# A nanobody against a Leuconostoc S24 family peptidase

This site on a Leuconostoc S24 family peptidase mixes hydrophobic side chains with charged ones and with exposed strand backbone. A binder has to cover the nonpolar surface while finding partners for the polar groups it takes out of water. The structures and binding effects described here are a model's plausible estimates, and none has been measured.

Target sequence: MTSEQYLLDGKTELVPYDGEVPPHDFALVVNGDSMLPLFEDKQIIFVNKTKDVRSGQIVIADYDQQAYVKKLVKDENGCRLVSLNKQYKDLPINEEHETSIFGVVVL

Starting nanobody: EVQLVESGGGLVQAGGSLGLSCSASGLLVSDSTMGWYRQAPGKQREFVARIINTGLTVYADTVKGRFTISRDNAKNTVYLQMNSLKPEDTAVYYCSSRLFFGPRYWGQGTLVTVSS

Structure prediction before any mutation:
Amino acid sequence: MTSEQYLLDGKTELVPYDGEVPPHDFALVVNGDSMLPLFEDKQIIFVNKTKDVRSGQIVIADYDQQAYVKKLVKDENGCRLVSLNKQYKDLPINEEHETSIFGVVVL
Amino acid sequence: EVQLVESGGGLVQAGGSLGLSCSASGLLVSDSTMGWYRQAPGKQREFVARIINTGLTVYADTVKGRFTISRDNAKNTVYLQMNSLKPEDTAVYYCSSRLFFGPRYWGQGTLVTVSS
């Protein structure tokens, strides 16, 4: 079972972090394995809030009222949110699925 | 106190064009997912077009190639350019908005009538 829950419901929580902190607007804790091998479960990631997003970037997105960390892909086959772990299905961005993109993960 | 006010509706002949506007207050169009929906008499409200906060657009299959959604963030306004209009496009057109994880808001609607 994938865990794709994230802390973008209008609440924030503080987590201990003893590494170097890059410039960022938010920090989030990854839940689950859908972005392996890039991000591990419980990894802290840093996000810039921006609307200037290009294909190939890792984004924080609202997809049908659920928050996701996924790669944005836009190509001849359309626009979709893609997990790096290939066991997960793509999330198409089309008329049936309302989407917004909150920001871009700092790598 | 979010308000969405549509304008530009009217009577137009089939094959013609019409531009709709949606003026927003109480939220920023640039931060929102904005959309157009329509409802013909006796039918359910249906999706027409959406522009998300990044500027990416999505269209219903029935309007692709004929309708264009756009926005002017400085004027806090969303537009729907409707070309090659058909009688089946006759409906009340509603502007809609949603902030990230926020509630959906609706305008009052503007009537578009396409005569054959």
């Amino acid at each position: 079972m994938t865990s794709e829950q994230y802390l973008l419901d209008g609440k924030t929580e503080l987590v201990p972090y003893d590494g170097e902190v890059p410039p960022h607007d938010f920090a989030l804790v990854v839940n689950g394995d859908s972005m392996l091998p890039l991000f591990e479960d419980k990894q802290i990631i840093f996000v810039n809030k921006t609307k200037d997003v290009r294909s190939g970037q890792i984004v924080i997105a609202d997809y049908d009222q659920q928050a996701y960390v996924k790669k944005l892909v836009k190509d001849e086959n359309g626009c979709r949110l893609v997990s790096l772990n290939k066991q997960y299905k793509d999330l198409p961005i089309n008329e049936e699925h309302e989407t917004s993109i909150f920001g871009v993960v700092v790598l | 106190e979010v308000q969405l006010v549509e304008s530009g509706g009217g009577l137009v002949q089939a094959g013609g064009s019409l531009g709709l506007s949606c003026s927003a207050s109480g939220l920023l169009v640039s931060d929102s997912t904005m959309g157009w929906y329509r409802q013909a008499p006796g039918k359910q409200r249906e999706f027409v077009a959406r522009i998300i906060n990044t500027g990416l657009t999505v269209y219903a299959d029935t309007v692709k190639g004929r309708f264009t959604i756009s926005r002017d963030n400085a004027k806090n306004t969303v537009y729907l350019q409707m070309n090659s209009l058909k009688p089946e496009d006759t409906a009340v057109y509603y502007c809609s908005s949603r902030l990230f994880f926020g509630p959906r808001y609706w305008g009052q609607g503007t009537l578009v009538t396409v005569s054959s």

Numbering is sequential along each chain, and residues belong to the nanobody unless labelled as the target's. At the start, CDR1 reaches target K51, E98 and T99, CDR2 spans from target V53 to E95, and CDR3 sets two phenylalanines beside target D62.

## The CDR3 tip and CDR2 turn

The first variant, F101L with R104K, is a much better predicted binder. L101 gives up the ring's contact with target L8, keeps target D62 and Q65 to A67, and adds a backbone hydrogen bond to target D62. K104 preserves the salt bridge to target E98, while R98 gains a hydrogen bond to target Q65. Leucine may let the loop sit closer, although neither substitution is tested alone. Both are carried forward.

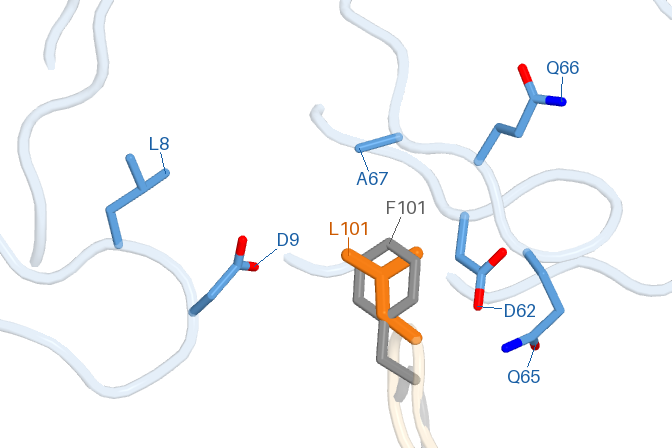
F101L beside target L8, D62 and Q65 to A67, with the old side chain gray, the new one orange and target residues blue. Here and below, any dashes link polar atoms that lie close in one sampled model; a bond that most other predictions lack is treated as absent in the text.

Adding S32A, N53D and T54I makes predicted binding stronger, and all three are kept. D53 retains asparagine's hydrogen bond to the target I101 backbone and forms a salt bridge with target K51, which D31 relinquishes. I54 covers target K51, V53 and I101 as threonine did, plausibly suiting that largely nonpolar patch better. Position 32 makes no lasting contact either way, and R50 gains a salt bridge to target E98.

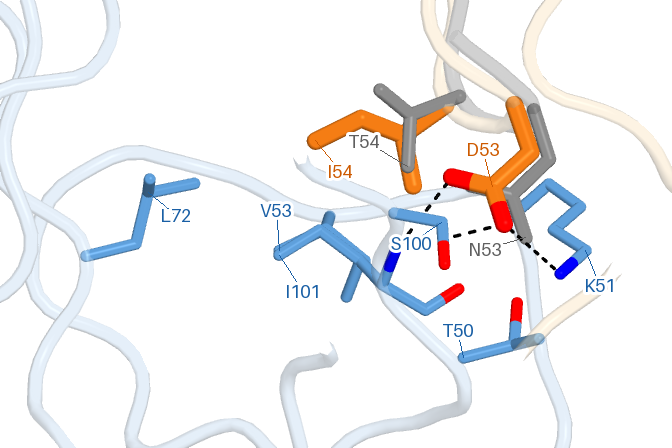
N53D and T54I near target K51, V53, S100 and I101.

## Along the target's strand

With T33L and I54N, predicted binding is much weaker than for the best design so far. No reliable complex emerges, so the new contacts are unknown. Leucine lacks the hydroxyl that bonded to the target T99 backbone, and asparagine would bring a polar amide against target V53 and I101.

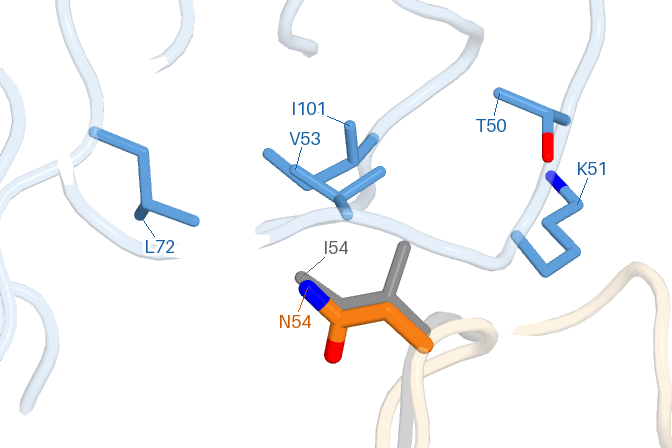
I54N laid onto the earlier design's pose, near target K51, V53 and I101.

D53L with F100L gives a much poorer predicted binder. L53 touches target V53 and I101 but forfeits aspartate's salt bridge and hydrogen bond. L100 keeps target I60 and F102 while trading target A61 and D62 for F26. The pose shifts, and T33 and R50 lose their former polar bonds, suggesting that the disturbance spreads beyond the substituted positions.

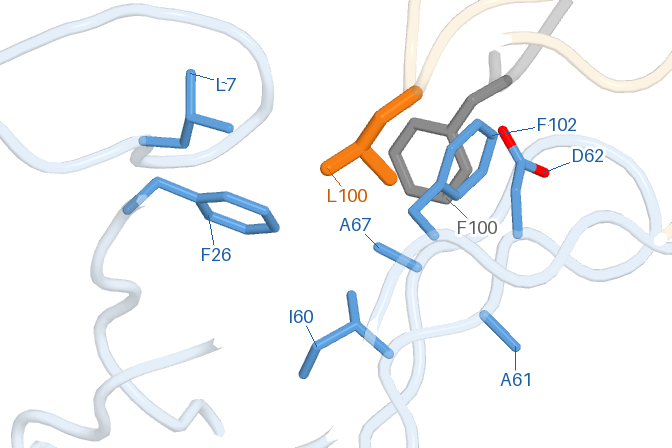
F100L among target F26, I60, A61, D62 and F102.

Combining D31N, T33L and G102V also makes predicted binding much weaker. L33 rests on target E98 without threonine's bond to the target T99 backbone. Position 31 still only grazes target K51, and V102 loses glycine's faint contact with target Q65. Leucine may fit poorly, or valine may restrict a loop shape that glycine permits.

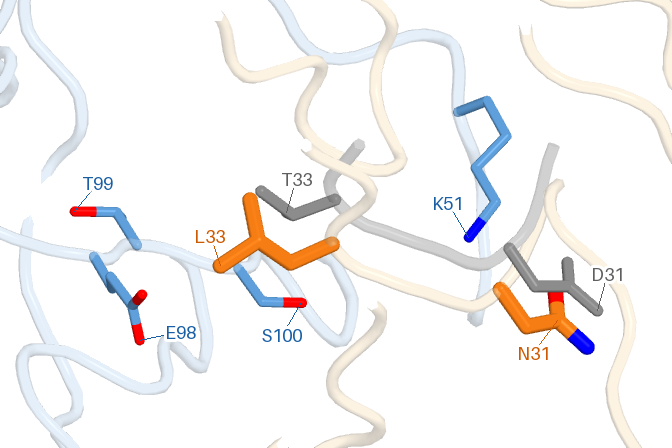
T33L and D31N with target K51, E98, T99 and S100.

## The CDR2 flank and neighbouring loops

L56Y with T57I yields a better predicted binder, which becomes the best design so far. Leucine lay against target K74 and C79, and tyrosine extends that coverage to target I93. Position 57 has no persistent contact before or after. The broader ring is the likelier explanation, though an indirect effect of I57 remains possible.

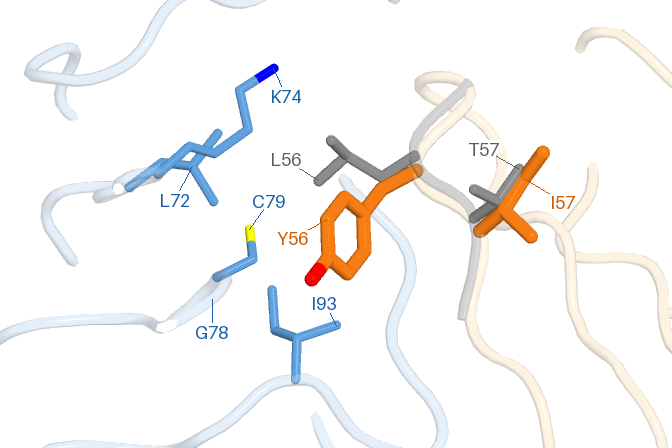
L56Y and T57I near target K74, C79 and I93.

Predicted binding becomes much weaker with I52L, F100N and L101V. L52 sits more firmly on target I93 and T99, but CDR3 covers less. N100 hydrogen-bonds to target S100 while abandoning target I60, A61 and D62, and V101 keeps its backbone bond but leaves target Q65 to A67. The new contacts apparently cannot repay the lost packing.

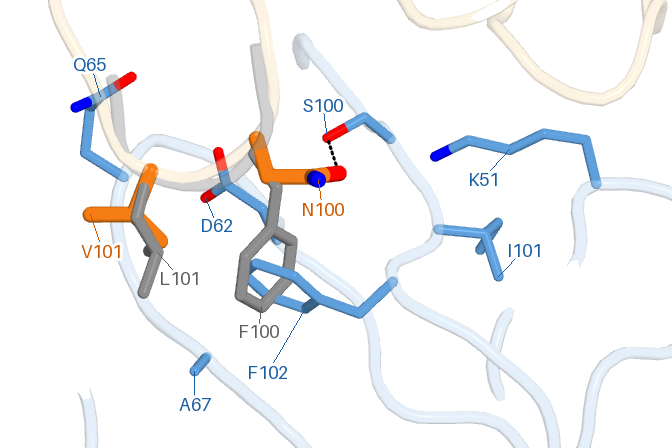
F100N and L101V beside target D62, Q65, S100 and F102.

S30A with T33I leaves predicted binding essentially unchanged, and neither is adopted. Position 30 remains at the fringe of target K51. I33 loses the backbone hydrogen bond but lies against target E98, T99 and S100. That bond therefore seems dispensable, perhaps when the replacement shares threonine's branching at the beta carbon, as isoleucine does and leucine does not.

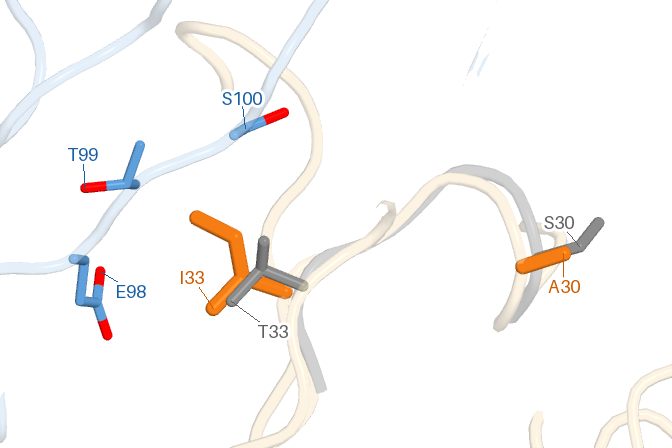
T33I and S30A with target E98, T99 and S100.

## Around target K51, D62 and F102

The variant carrying D53E and L101T is a much poorer predicted binder. E53 still bonds to the target I101 backbone but loses the salt bridge to target K51, suggesting that reach matters as well as charge. T101 retains the backbone bond to target D62 without leucine's packing. The R50 salt bridge to target E98 also disappears.

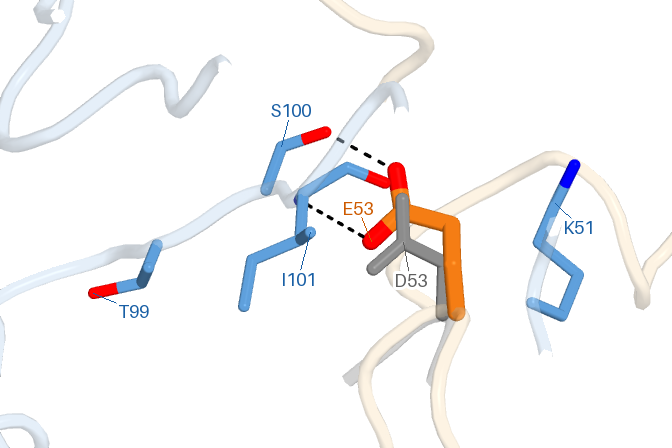
D53E near target K51, S100 and I101.

R98L and F100H together weaken predicted binding. L98 still touches target E98 but can neither pair with its charge nor hydrogen-bond to target Q65. H100 bonds to target K51 and S100 and stays on target F102, leaving target I60, A61 and D62. Either the missing charge or the reduced nonpolar cover could be responsible.

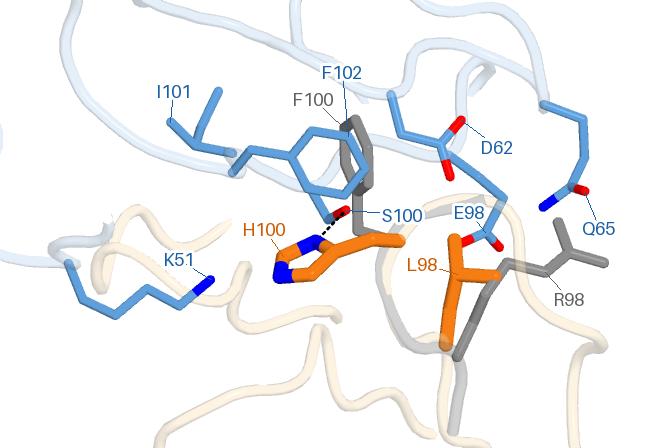
F100H and R98L among target K51, Q65, E98, S100 and F102.

D31F with D53S makes a poorer predicted binder. F31 finds target K49, where aspartate only brushed target K51. S53, short and neutral, scarcely reaches target K51 and I101, and the loss of its predecessor's salt bridge and hydrogen bond probably outweighs the new peripheral contact.

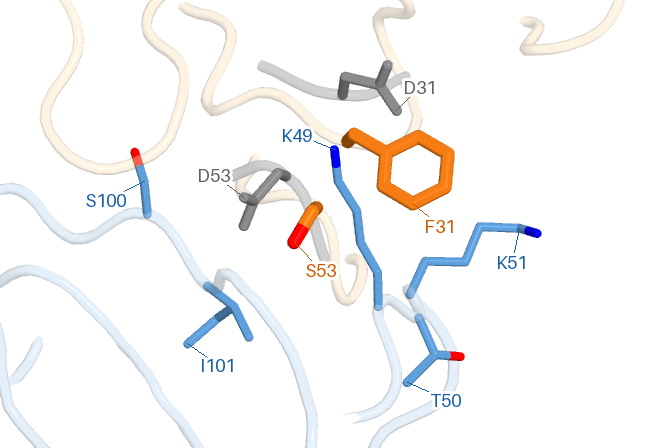
D53S and D31F beside target K49, K51 and I101.

With I52H, R98Q and F100W, predicted binding is far weaker. The nanobody cannot be placed with confidence, so contacts offer no explanation. Glutamine removes a charge facing target E98, tryptophan may crowd target I60 and F102, and histidine adds polarity near target I93.

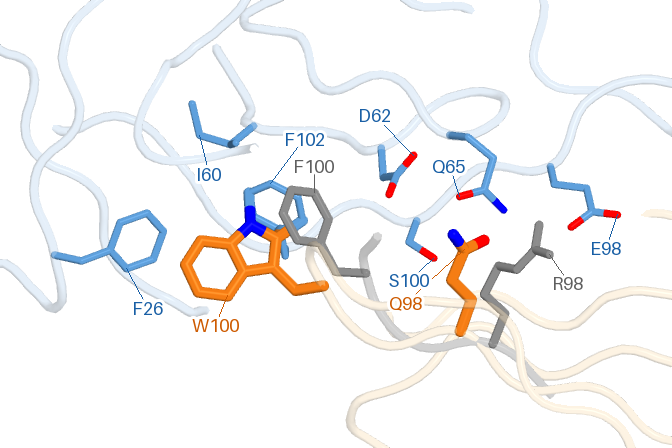
F100W and R98Q with target I60, Q65, E98 and F102.

The combination of D31G, F100A and G102I is a poorer predicted binder. Of phenylalanine's partners, A100 keeps only target F102, presumably leaving a gap. Position 31 stays marginal and I102 loses glycine's light touch on target Q65. Nearby, L101 lets go of target Q65 and Q66, hinting at a wider adjustment of CDR3.

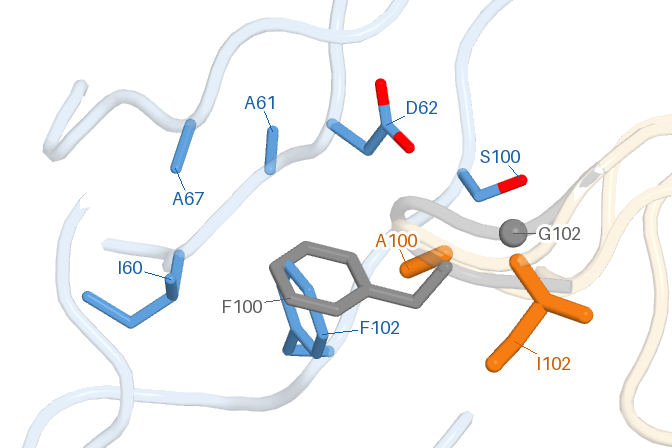
F100A and G102I near target I60, A61, D62 and F102.

D53H and V58H weaken predicted binding greatly. No dependable pose is available to show why. Histidine cannot supply aspartate's negative charge to target K51, and a second imidazole may fit badly where V58 met target N94 and E95.

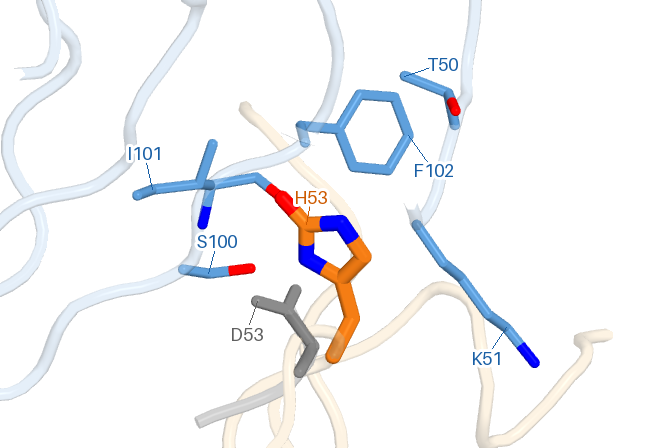
D53H beside target K51, S100 and I101.

## Packing surfaces and their polar edges

Exchanging isomers through I54L and L101I produces a much poorer predicted binder, with no trustworthy pose. Previously, I54 covered target K51, V53 and I101, and L101 lay along target D62 and Q65 to A67. Since size and hydrophobicity hardly change, the position of the branch probably matters at one or both sites.

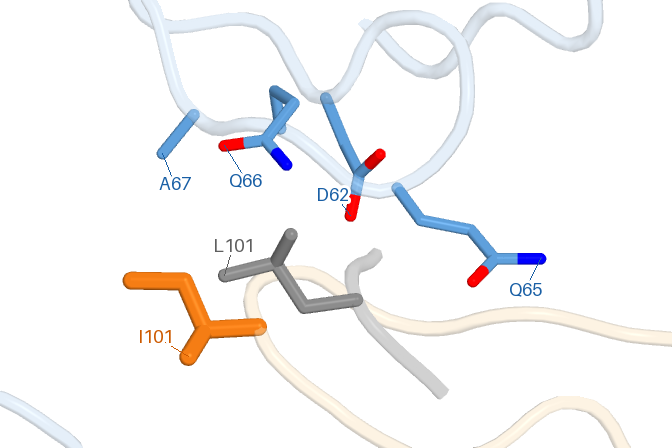
L101I beside target D62, Q65, Q66 and A67.

For T33W with Y56T, predicted binding is much weaker and the arrangement of the complex is uncertain. Tryptophan may be too bulky for threonine's place against target E98 and T99, while T56 is probably too short to span target K74, C79 and I93.

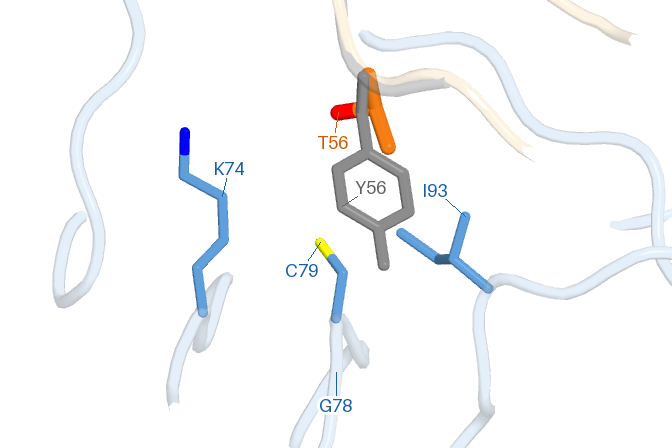
Y56T laid onto the earlier design's pose, near target K74, C79 and I93.

F100M with K104H gives a poorer predicted binder. M100 touches the same target residues as phenylalanine, though a flexible chain may fill the space less well than a ring. H104 replaces the salt bridge to target E98 with a hydrogen bond and packing, and R50 loses its bridge there too. Reduced charge pairing at that glutamate is a plausible cause, despite a new bridge from R98 to target D62.

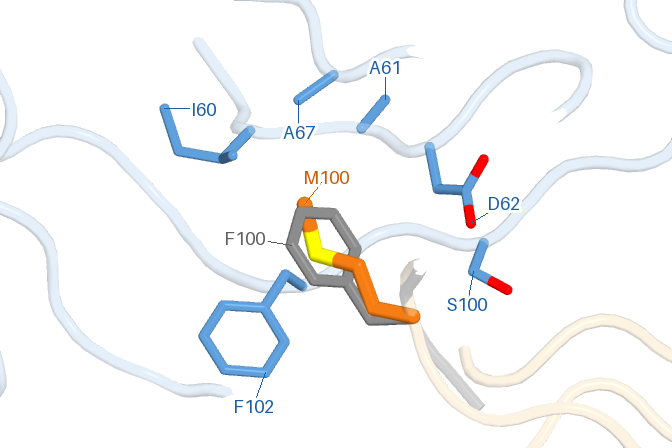
F100M among target I60, A61, D62 and F102.

Predicted binding is weaker with I52T and L101R. T52 loses a glancing contact with target I93. R101 keeps the backbone bond and rests on target D62 and A67, but leaves target Q65 and Q66. It forms no salt bridge, so its charge seems to offer little in return for the lost packing.

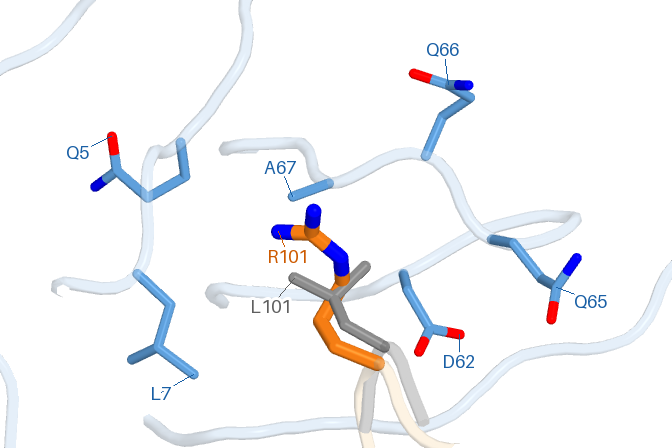
L101R near target D62, Q65, Q66 and A67.

## The assembled interface

The best design overall carries S32A, N53D, T54I, L56Y, T57I, F101L and R104K. It is a much better predicted binder than the starting nanobody, with a confidently modelled interface.

Final sequence: EVQLVESGGGLVQAGGSLGLSCSASGLLVSDATMGWYRQAPGKQREFVARIIDIGYIVYADTVKGRFTISRDNAKNTVYLQMNSLKPEDTAVYYCSSRLFLGPKYWGQGTLVTVSS

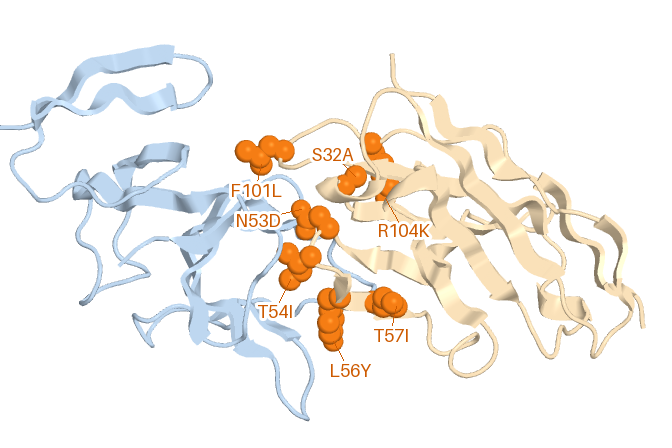
The whole final complex, with the target pale blue, the binder pale orange and side chains that differ from the start as orange spheres.

Because every variant combines substitutions, preferences at single positions are inferences. In CDR2, the predictions favor aspartate at 53, where it reaches both target K51 and the target I101 backbone, with isoleucine at 54 and tyrosine at 56 covering nonpolar surface. In CDR3, they favor phenylalanine at 100 against target I60 and F102, and leucine at 101 with its backbone bonded to target D62. Positive side chains at 50, 98 and 104 surround target E98, and position 33 accepts a compact, beta-branched threonine or isoleucine.

The predictions discourage lengthening or neutralizing D53, placing leucine or tryptophan at 33, removing positive charge near target E98, and making 100 or 101 smaller or more polar. At this site they favor a close match of shape, and similar charge or hydrophobicity alone is no safe guide.